Mutational study of a minibinder against a tRNA methyltransferase

The target is the tRNA (adenine(22)-N(1))-methyltransferase of Neorhodopirellula lusitana, or possibly one domain of it.

Target sequence: MPRLDERLKAVARSIRCDTHLDVGSDHGHLLFALLKSGRVSRGIAIENKQRPYLNSRTTLADVNADVRFGEGLAAANPGEADSLSICGMGGRSIVRILSEYPDRVPSQVILQPNQRIHLVRRWGYENGFTIAGETWVGTDRIFEILHFVRQTTGDGDFVDPAYEGFDLETAFHFGPTHLRQRAPEFLNRLQEERHYFGQFPHRQPETEHRLRMIAQILGLDNH

Starting binder sequence: MSKLTEKEEYEAIIEGEIDSDEEGSTIESVEKEAEEEEDDDVDEEDEKLGEDAAEFVKSGNQSEKELVRFLYFLPPFLPVPVRKVLEVILQ

Here is the predicted structure of the unmutated complex.
Amino acid sequence: MPRLDERLKAVARSIRCDTHLDVGSDHGHLLFALLKSGRVSRGIAIENKQRPYLNSRTTLADVNADVRFGEGLAAANPGEADSLSICGMGGRSIVRILSEYPDRVPSQVILQPNQRIHLVRRWGYENGFTIAGETWVGTDRIFEILHFVRQTTGDGDFVDPAYEGFDLETAFHFGPTHLRQRAPEFLNRLQEERHYFGQFPHRQPETEHRLRMIAQILGLDNH
Amino acid sequence: MSKLTEKEEYEAIIEGEIDSDEEGSTIESVEKEAEEEEDDDVDEEDEKLGEDAAEFVKSGNQSEKELVRFLYFLPPFLPVPVRKVLEVILQ
């Protein structure tokens, strides 16, 4: 039996509620662990492809879970779940799922984008969610997990205080929690990234921009 | 441990942060990971990043460990740039 992978364990650590909705569950392993541990009482899995749908149905057959075939949140009802997870997708796909039915997004959202995480942070910032946590997990490949909670103050001028003092674009790319903490491991990985990409014979404008952001974070760009 | 309920066992799995059998990544494991990852929103800039990354690897003399480390720094980590570098490494 394959072990629950470290990425999904870290996602599960952010989840404790009555009803949890998982979009793109692939094999249903996250919901299975959440239900078996008692972290959640009910699960909903949504898959838009036949094989992941059948895999999840098999995994979740004997637990309190509803496995649905459908496209993102079109297959969910407003207020149906207390929390939502979307893991192992690109940031454009995650934002599309969240934006198509915004009234169906629960008040807690746990996201693990494989790419373009800055789009996901921007989505939370622009859509009334605040960062409750940002987590790195893994040893070789680092996965980033974002925990958002819907802001409840009703203040239309509210700005997520996690971003205070940072250039927004930089914080969307690197994470305001990580920028504020400045953990040695975080800074060391930025130095490694700068080392590798700084040696490219040719660099795209996007790569140059990211290197400038890294240099500023590390205090190396005085010019 | 011998007296754990099933619920307690799964909670311990979720909270467990050490996997005693975890091995470091290899070129083969990165290749498999890249093959299994779904392409999402790939564009021309991802292709160009892959070309730049492949050029860098051709000019260097990196060990396998250094190459694995580099592959995980390709921002954003996308299957296309990783595949282009792997084509150079695996020639």

All structures here are predicted, and each judgment of binding is computed from them rather than measured.

1. D40S+D52S ranks far below the starting design, the initial parent. In the parent, the binder's loop residue D40 hydrogen-bonds to target S93, while D52 in helix 3 lies against target F200 and H202 and hydrogen-bonds to Q204. Serine is shorter and uncharged, so it may sustain neither set of contacts. The variant yields no reliable complex, and the two effects cannot be separated.

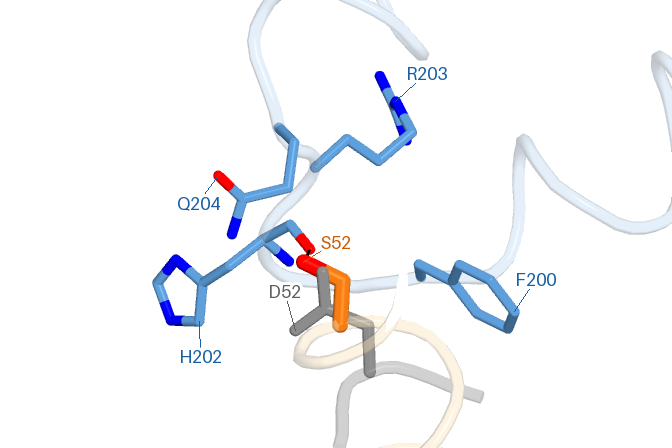
Binder mutation D52S near target F200, H202 and Q204, with the old side chain gray, the new one orange and target residues blue. Dashes in these pictures mark polar contacts in a single prediction; some don't hold up in repeat predictions, and the text doesn't count them.

2. F56Y leaves computed binding about level, and the parent stays. This helix 3 ring keeps its contacts with target Q199 and F200 but loses Y196. The added hydroxyl seems tolerated without offering anything.

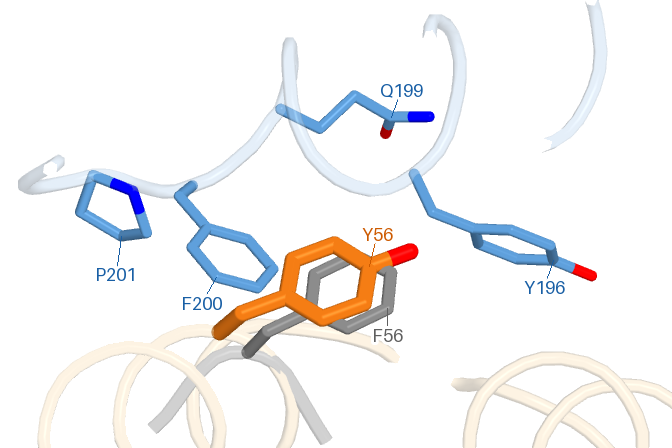
Binder mutation F56Y beside target Y196, Q199 and F200.

3. L78W scores about the same as the parent and is set aside. The loop leucine rests on target Q115, whereas tryptophan makes a backbone hydrogen bond there and reaches target R141. The extra bulk fits, with no net predicted benefit.

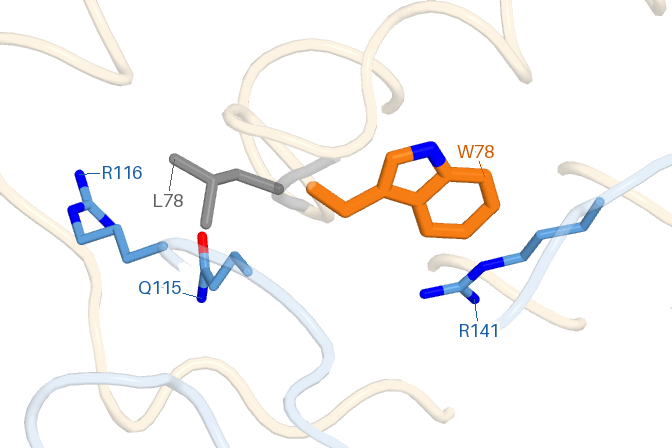
Binder mutation L78W with target Q115, R116 and R141.

4. With D52P+E55L, computed binding goes down sharply, and the pair is discarded. Both helix 3 residues originally hydrogen-bond to a target loop, D52 to Q204 and E55 to H202. Neither new side chain can do so, and proline may also distort the helix. No dependable pose remains to test these explanations.

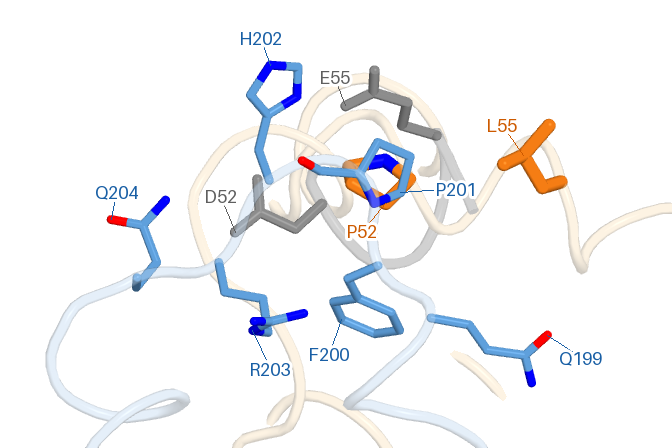
Binder mutations D52P+E55L, laid onto the parent's pose, near target F200, P201, H202 and Q204.

5. P76Q ranks alongside the parent, which is retained. The helix 4 proline sits against target Q115, while glutamine only grazes Q115 and R116, its amide finding no hydrogen-bond partner on the target.

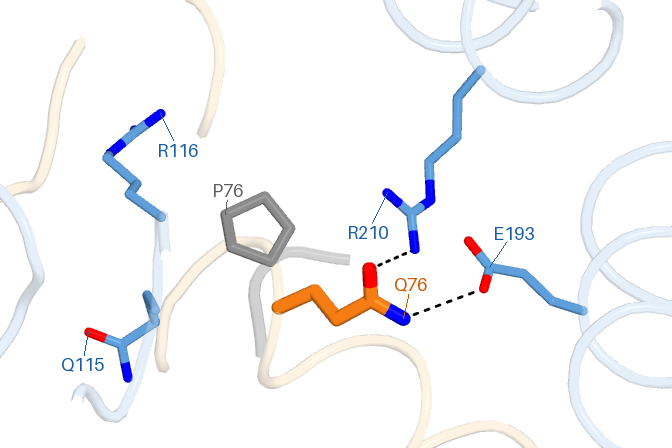
Binder mutation P76Q near target Q115 and R116.

6. F73L is predicted to improve binding and becomes the parent. From helix 4, leucine keeps the phenylalanine's contacts with R189, E192, E193 and Y196 on a target helix, giving up F197. Binder R69 now also packs against target E192. A smaller hydrophobic side chain may let the two helices settle together more comfortably.

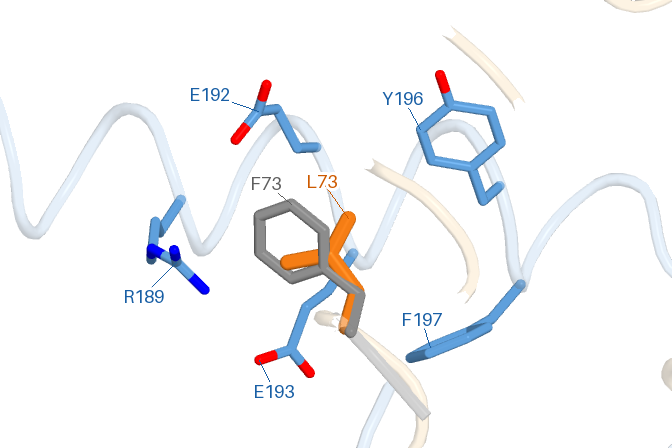
Binder mutation F73L against target R189, E192, E193, Y196 and F197.

7. A53R+F77W scores below the parent and is dropped. Each larger side chain keeps its partner: target F200 for position 53 in helix 3, and target R141 for position 77 in helix 4. Elsewhere, binder D52 loses its hydrogen bond to the backbone of target Q204, and binder F70 leaves target F197. Crowding is plausible, though neither mutation can be singled out.

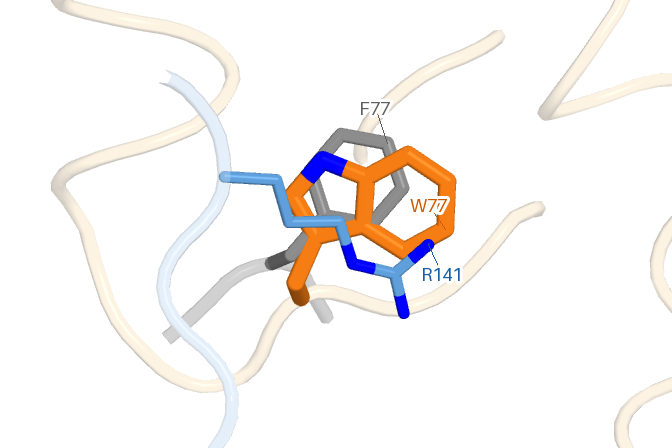
Binder mutation F77W beside target R141.

8. F56M+R69N is predicted to impair binding severely and is not kept. Methionine removes the ring lying on target Y196, Q199 and F200, and asparagine removes the charge that pairs helix 4 with target E192. Either loss could matter, but the model offers no trustworthy arrangement to examine.

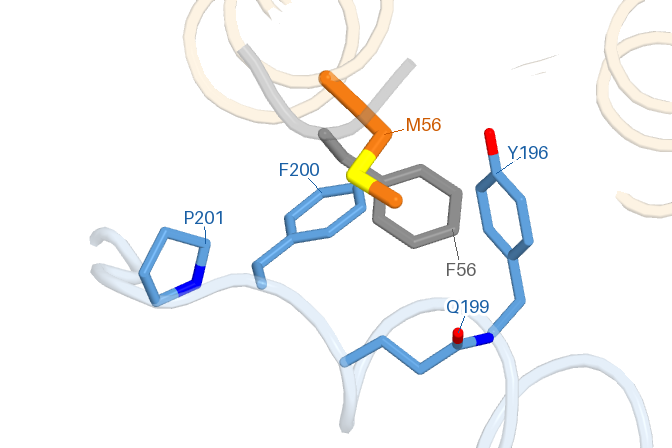
Binder mutation F56M near target Y196, Q199 and F200.

9. R69K makes little difference to predicted binding, so arginine stays. Lysine preserves the salt bridge to target E192, touches Y196 and avoids arginine's close approach to the like-charged target R189. Either long, positive side chain appears adequate.

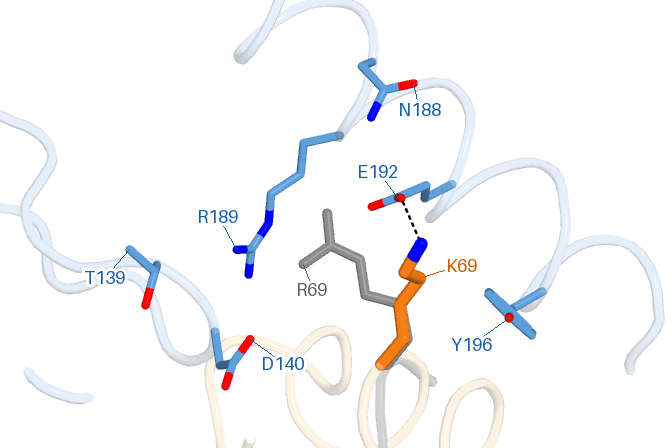
Binder mutation R69K with target R189, E192 and Y196.

10. Computed binding goes down with D43V, which is rejected. The loop aspartate forms salt bridges with target R92 and R116, whereas valine merely rests against R92. Losing a negative charge beside two arginines is the likely cost, and hydrogen bonds from binder S25 and D52 also disappear.

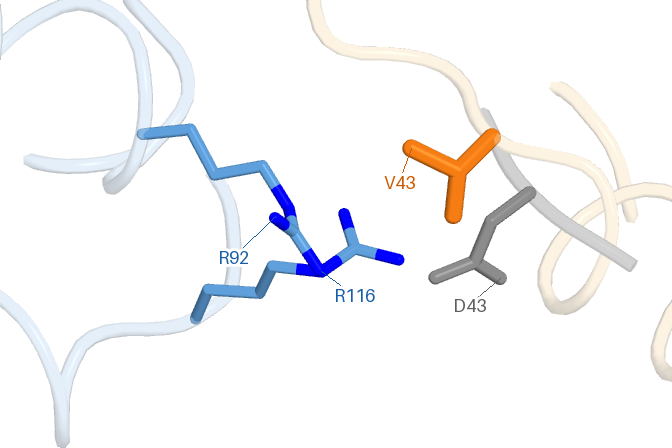
Binder mutation D43V near target R92 and R116.

11. E15D scores level with the parent and is not adopted. At the end of helix 1, the shorter acid still forms a salt bridge with target R39, suggesting that exact length matters little here.

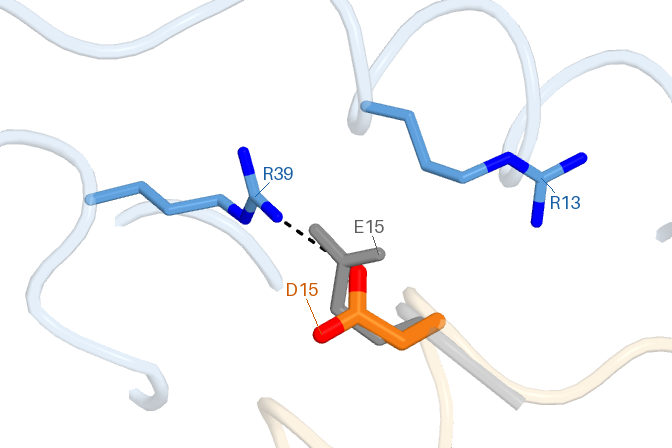
Binder mutation E15D near target R13 and R39.

12. L78G ranks higher and is carried forward with F73L. Leucine's packing on target Q115 gives way to only faint contact with Q115 and R116, while binder R69 shifts its packing from target E192 to Y196. The contacts do not readily explain the gain. Since tryptophan brought no benefit here, glycine's backbone freedom may count for more than side-chain contact.

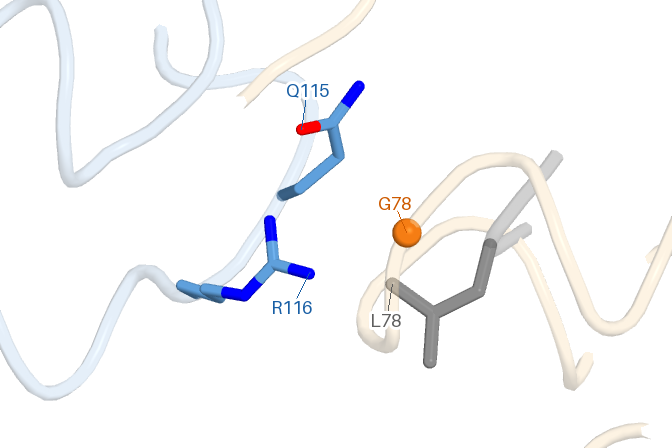
Binder mutation L78G beside target Q115 and R116.

13. For I18S+P75F, computed binding goes up, and both mutations join the parent. At loop position 18, isoleucine's packing on target E6 is replaced by a backbone hydrogen bond. In helix 4, phenylalanine keeps proline's contact with target R141, and an aromatic face can suit arginine's flat, charged group. Binder E37 also gains a hydrogen bond to target N114. Which mutation drives the gain is unresolved.

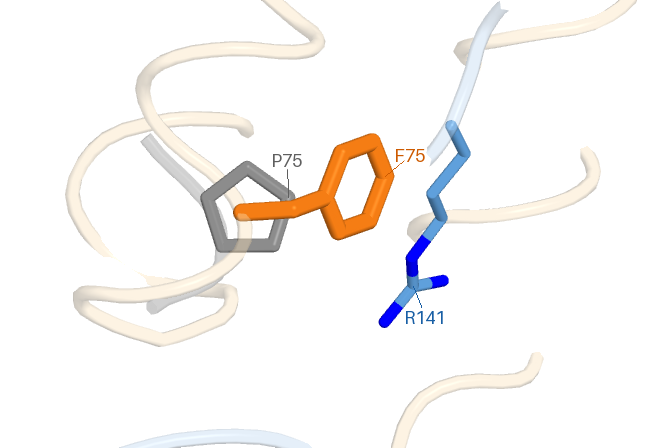
Binder mutation P75F against target R141.

14. E17Q+F70M ranks about equal to the parent and is left behind. Loop position 17 hardly meets the target either way. In helix 4, F70 touches target Y196, F197 and F200, but methionine keeps only Y196. Binder L73 picks up target F197, perhaps compensating.

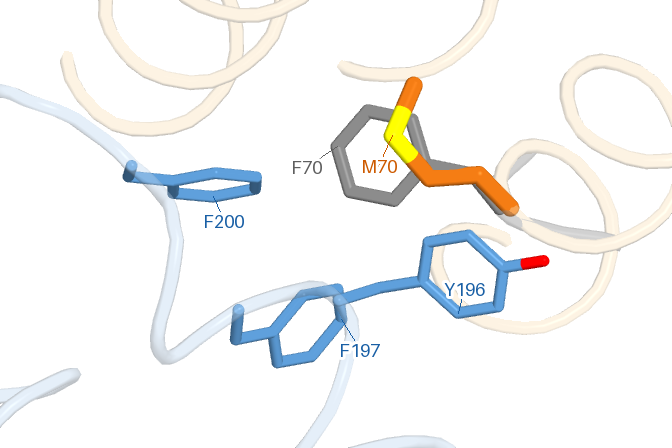
Binder mutation F70M with target Y196, F197 and F200.

15. Predicted binding holds steady with L74I, and leucine is kept. Both isomers pack from helix 4 onto target F197, which seems to accept either hydrophobic shape.

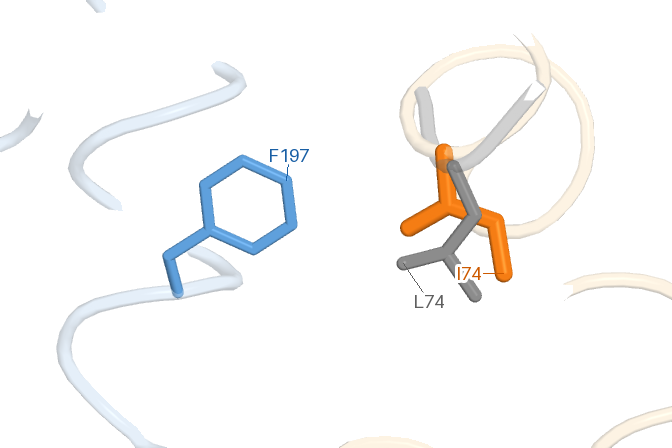
Binder mutation L74I against target F197.

16. E17D scores much like the parent, which stands. Where the loop glutamate only brushes target E6 and R13, aspartate forms a salt bridge with R13 but also approaches the negative E6. Attraction and repulsion may cancel.

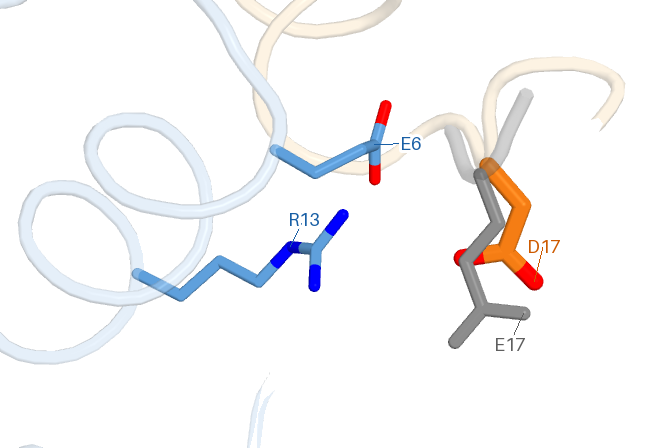
Binder mutation E17D near target E6 and R13.

17. F77I neither raises nor lowers computed binding appreciably, and is not taken up. In this parent, F77 in helix 4 lies on target F197 and R210. Isoleucine retains only F197, which binder L73 now also touches, so hydrophobic cover may suffice without the ring.

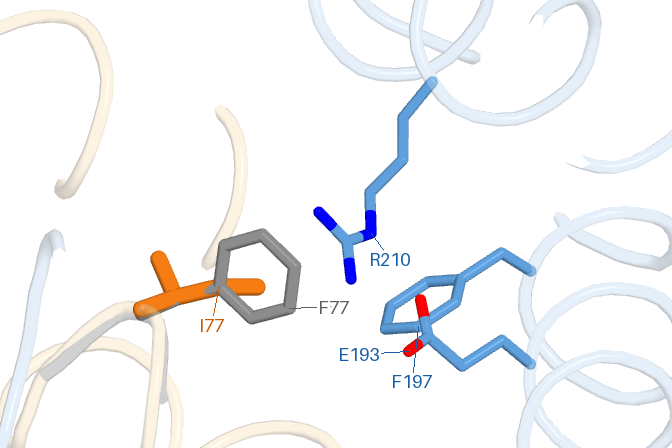
Binder mutation F77I with target F197 and R210.

The best design overall carries I18S+F73L+P75F+L78G. It ranks far above the starting design, and its interface is predicted with confidence.

Final binder sequence: MSKLTEKEEYEAIIEGESDSDEEGSTIESVEKEAEEEEDDDVDEEDEKLGEDAAEFVKSGNQSEKELVRFLYLLFPFGPVPVRKVLEVILQ

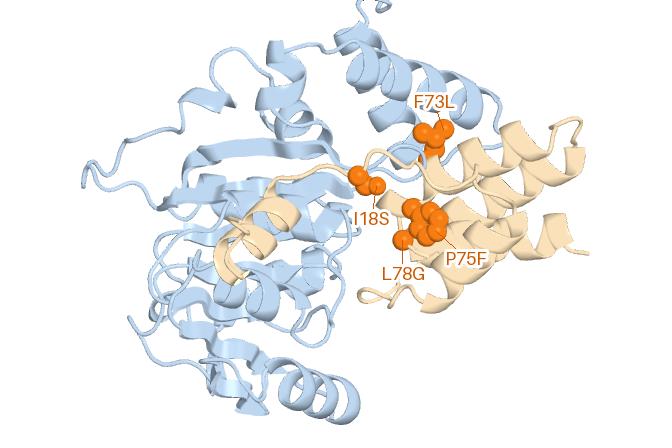
The whole final complex, with the target pale blue, the binder pale orange and side chains that differ from the start as orange spheres.

The predictions favor a binder that covers the target's aromatic patch of Y196, F197 and F200 with hydrophobic side chains, here at binder positions 56, 70, 73, 74 and 77. Larger is not necessarily preferable: leucine outranks phenylalanine at 73, and isoleucine serves at 74 or 77. Beside this patch, the models accept arginine or lysine at binder 69, facing target E192. They favor glycine at binder 78, and binder S18 and F75 as a pair.

The target's basic residues are met by acids. Binder D43 at target R92 has the most direct support, while D40 and D46 pair with target R116, and either acid at binder 15 pairs with target R39. Binder D52 and E55 supply hydrogen bonds to target Q204 and H202. Binder Y10 and I14 also pack against the target's N-terminal region, though neither was varied.

The predictions argue against valine in place of D43, and against enlarging binder positions 53 and 77 together. The steepest computed losses follow D40S+D52S, D52P+E55L and F56M+R69N, so the cautious course is to preserve the acids, ring and positive charge at those positions, although their individual contributions remain unknown.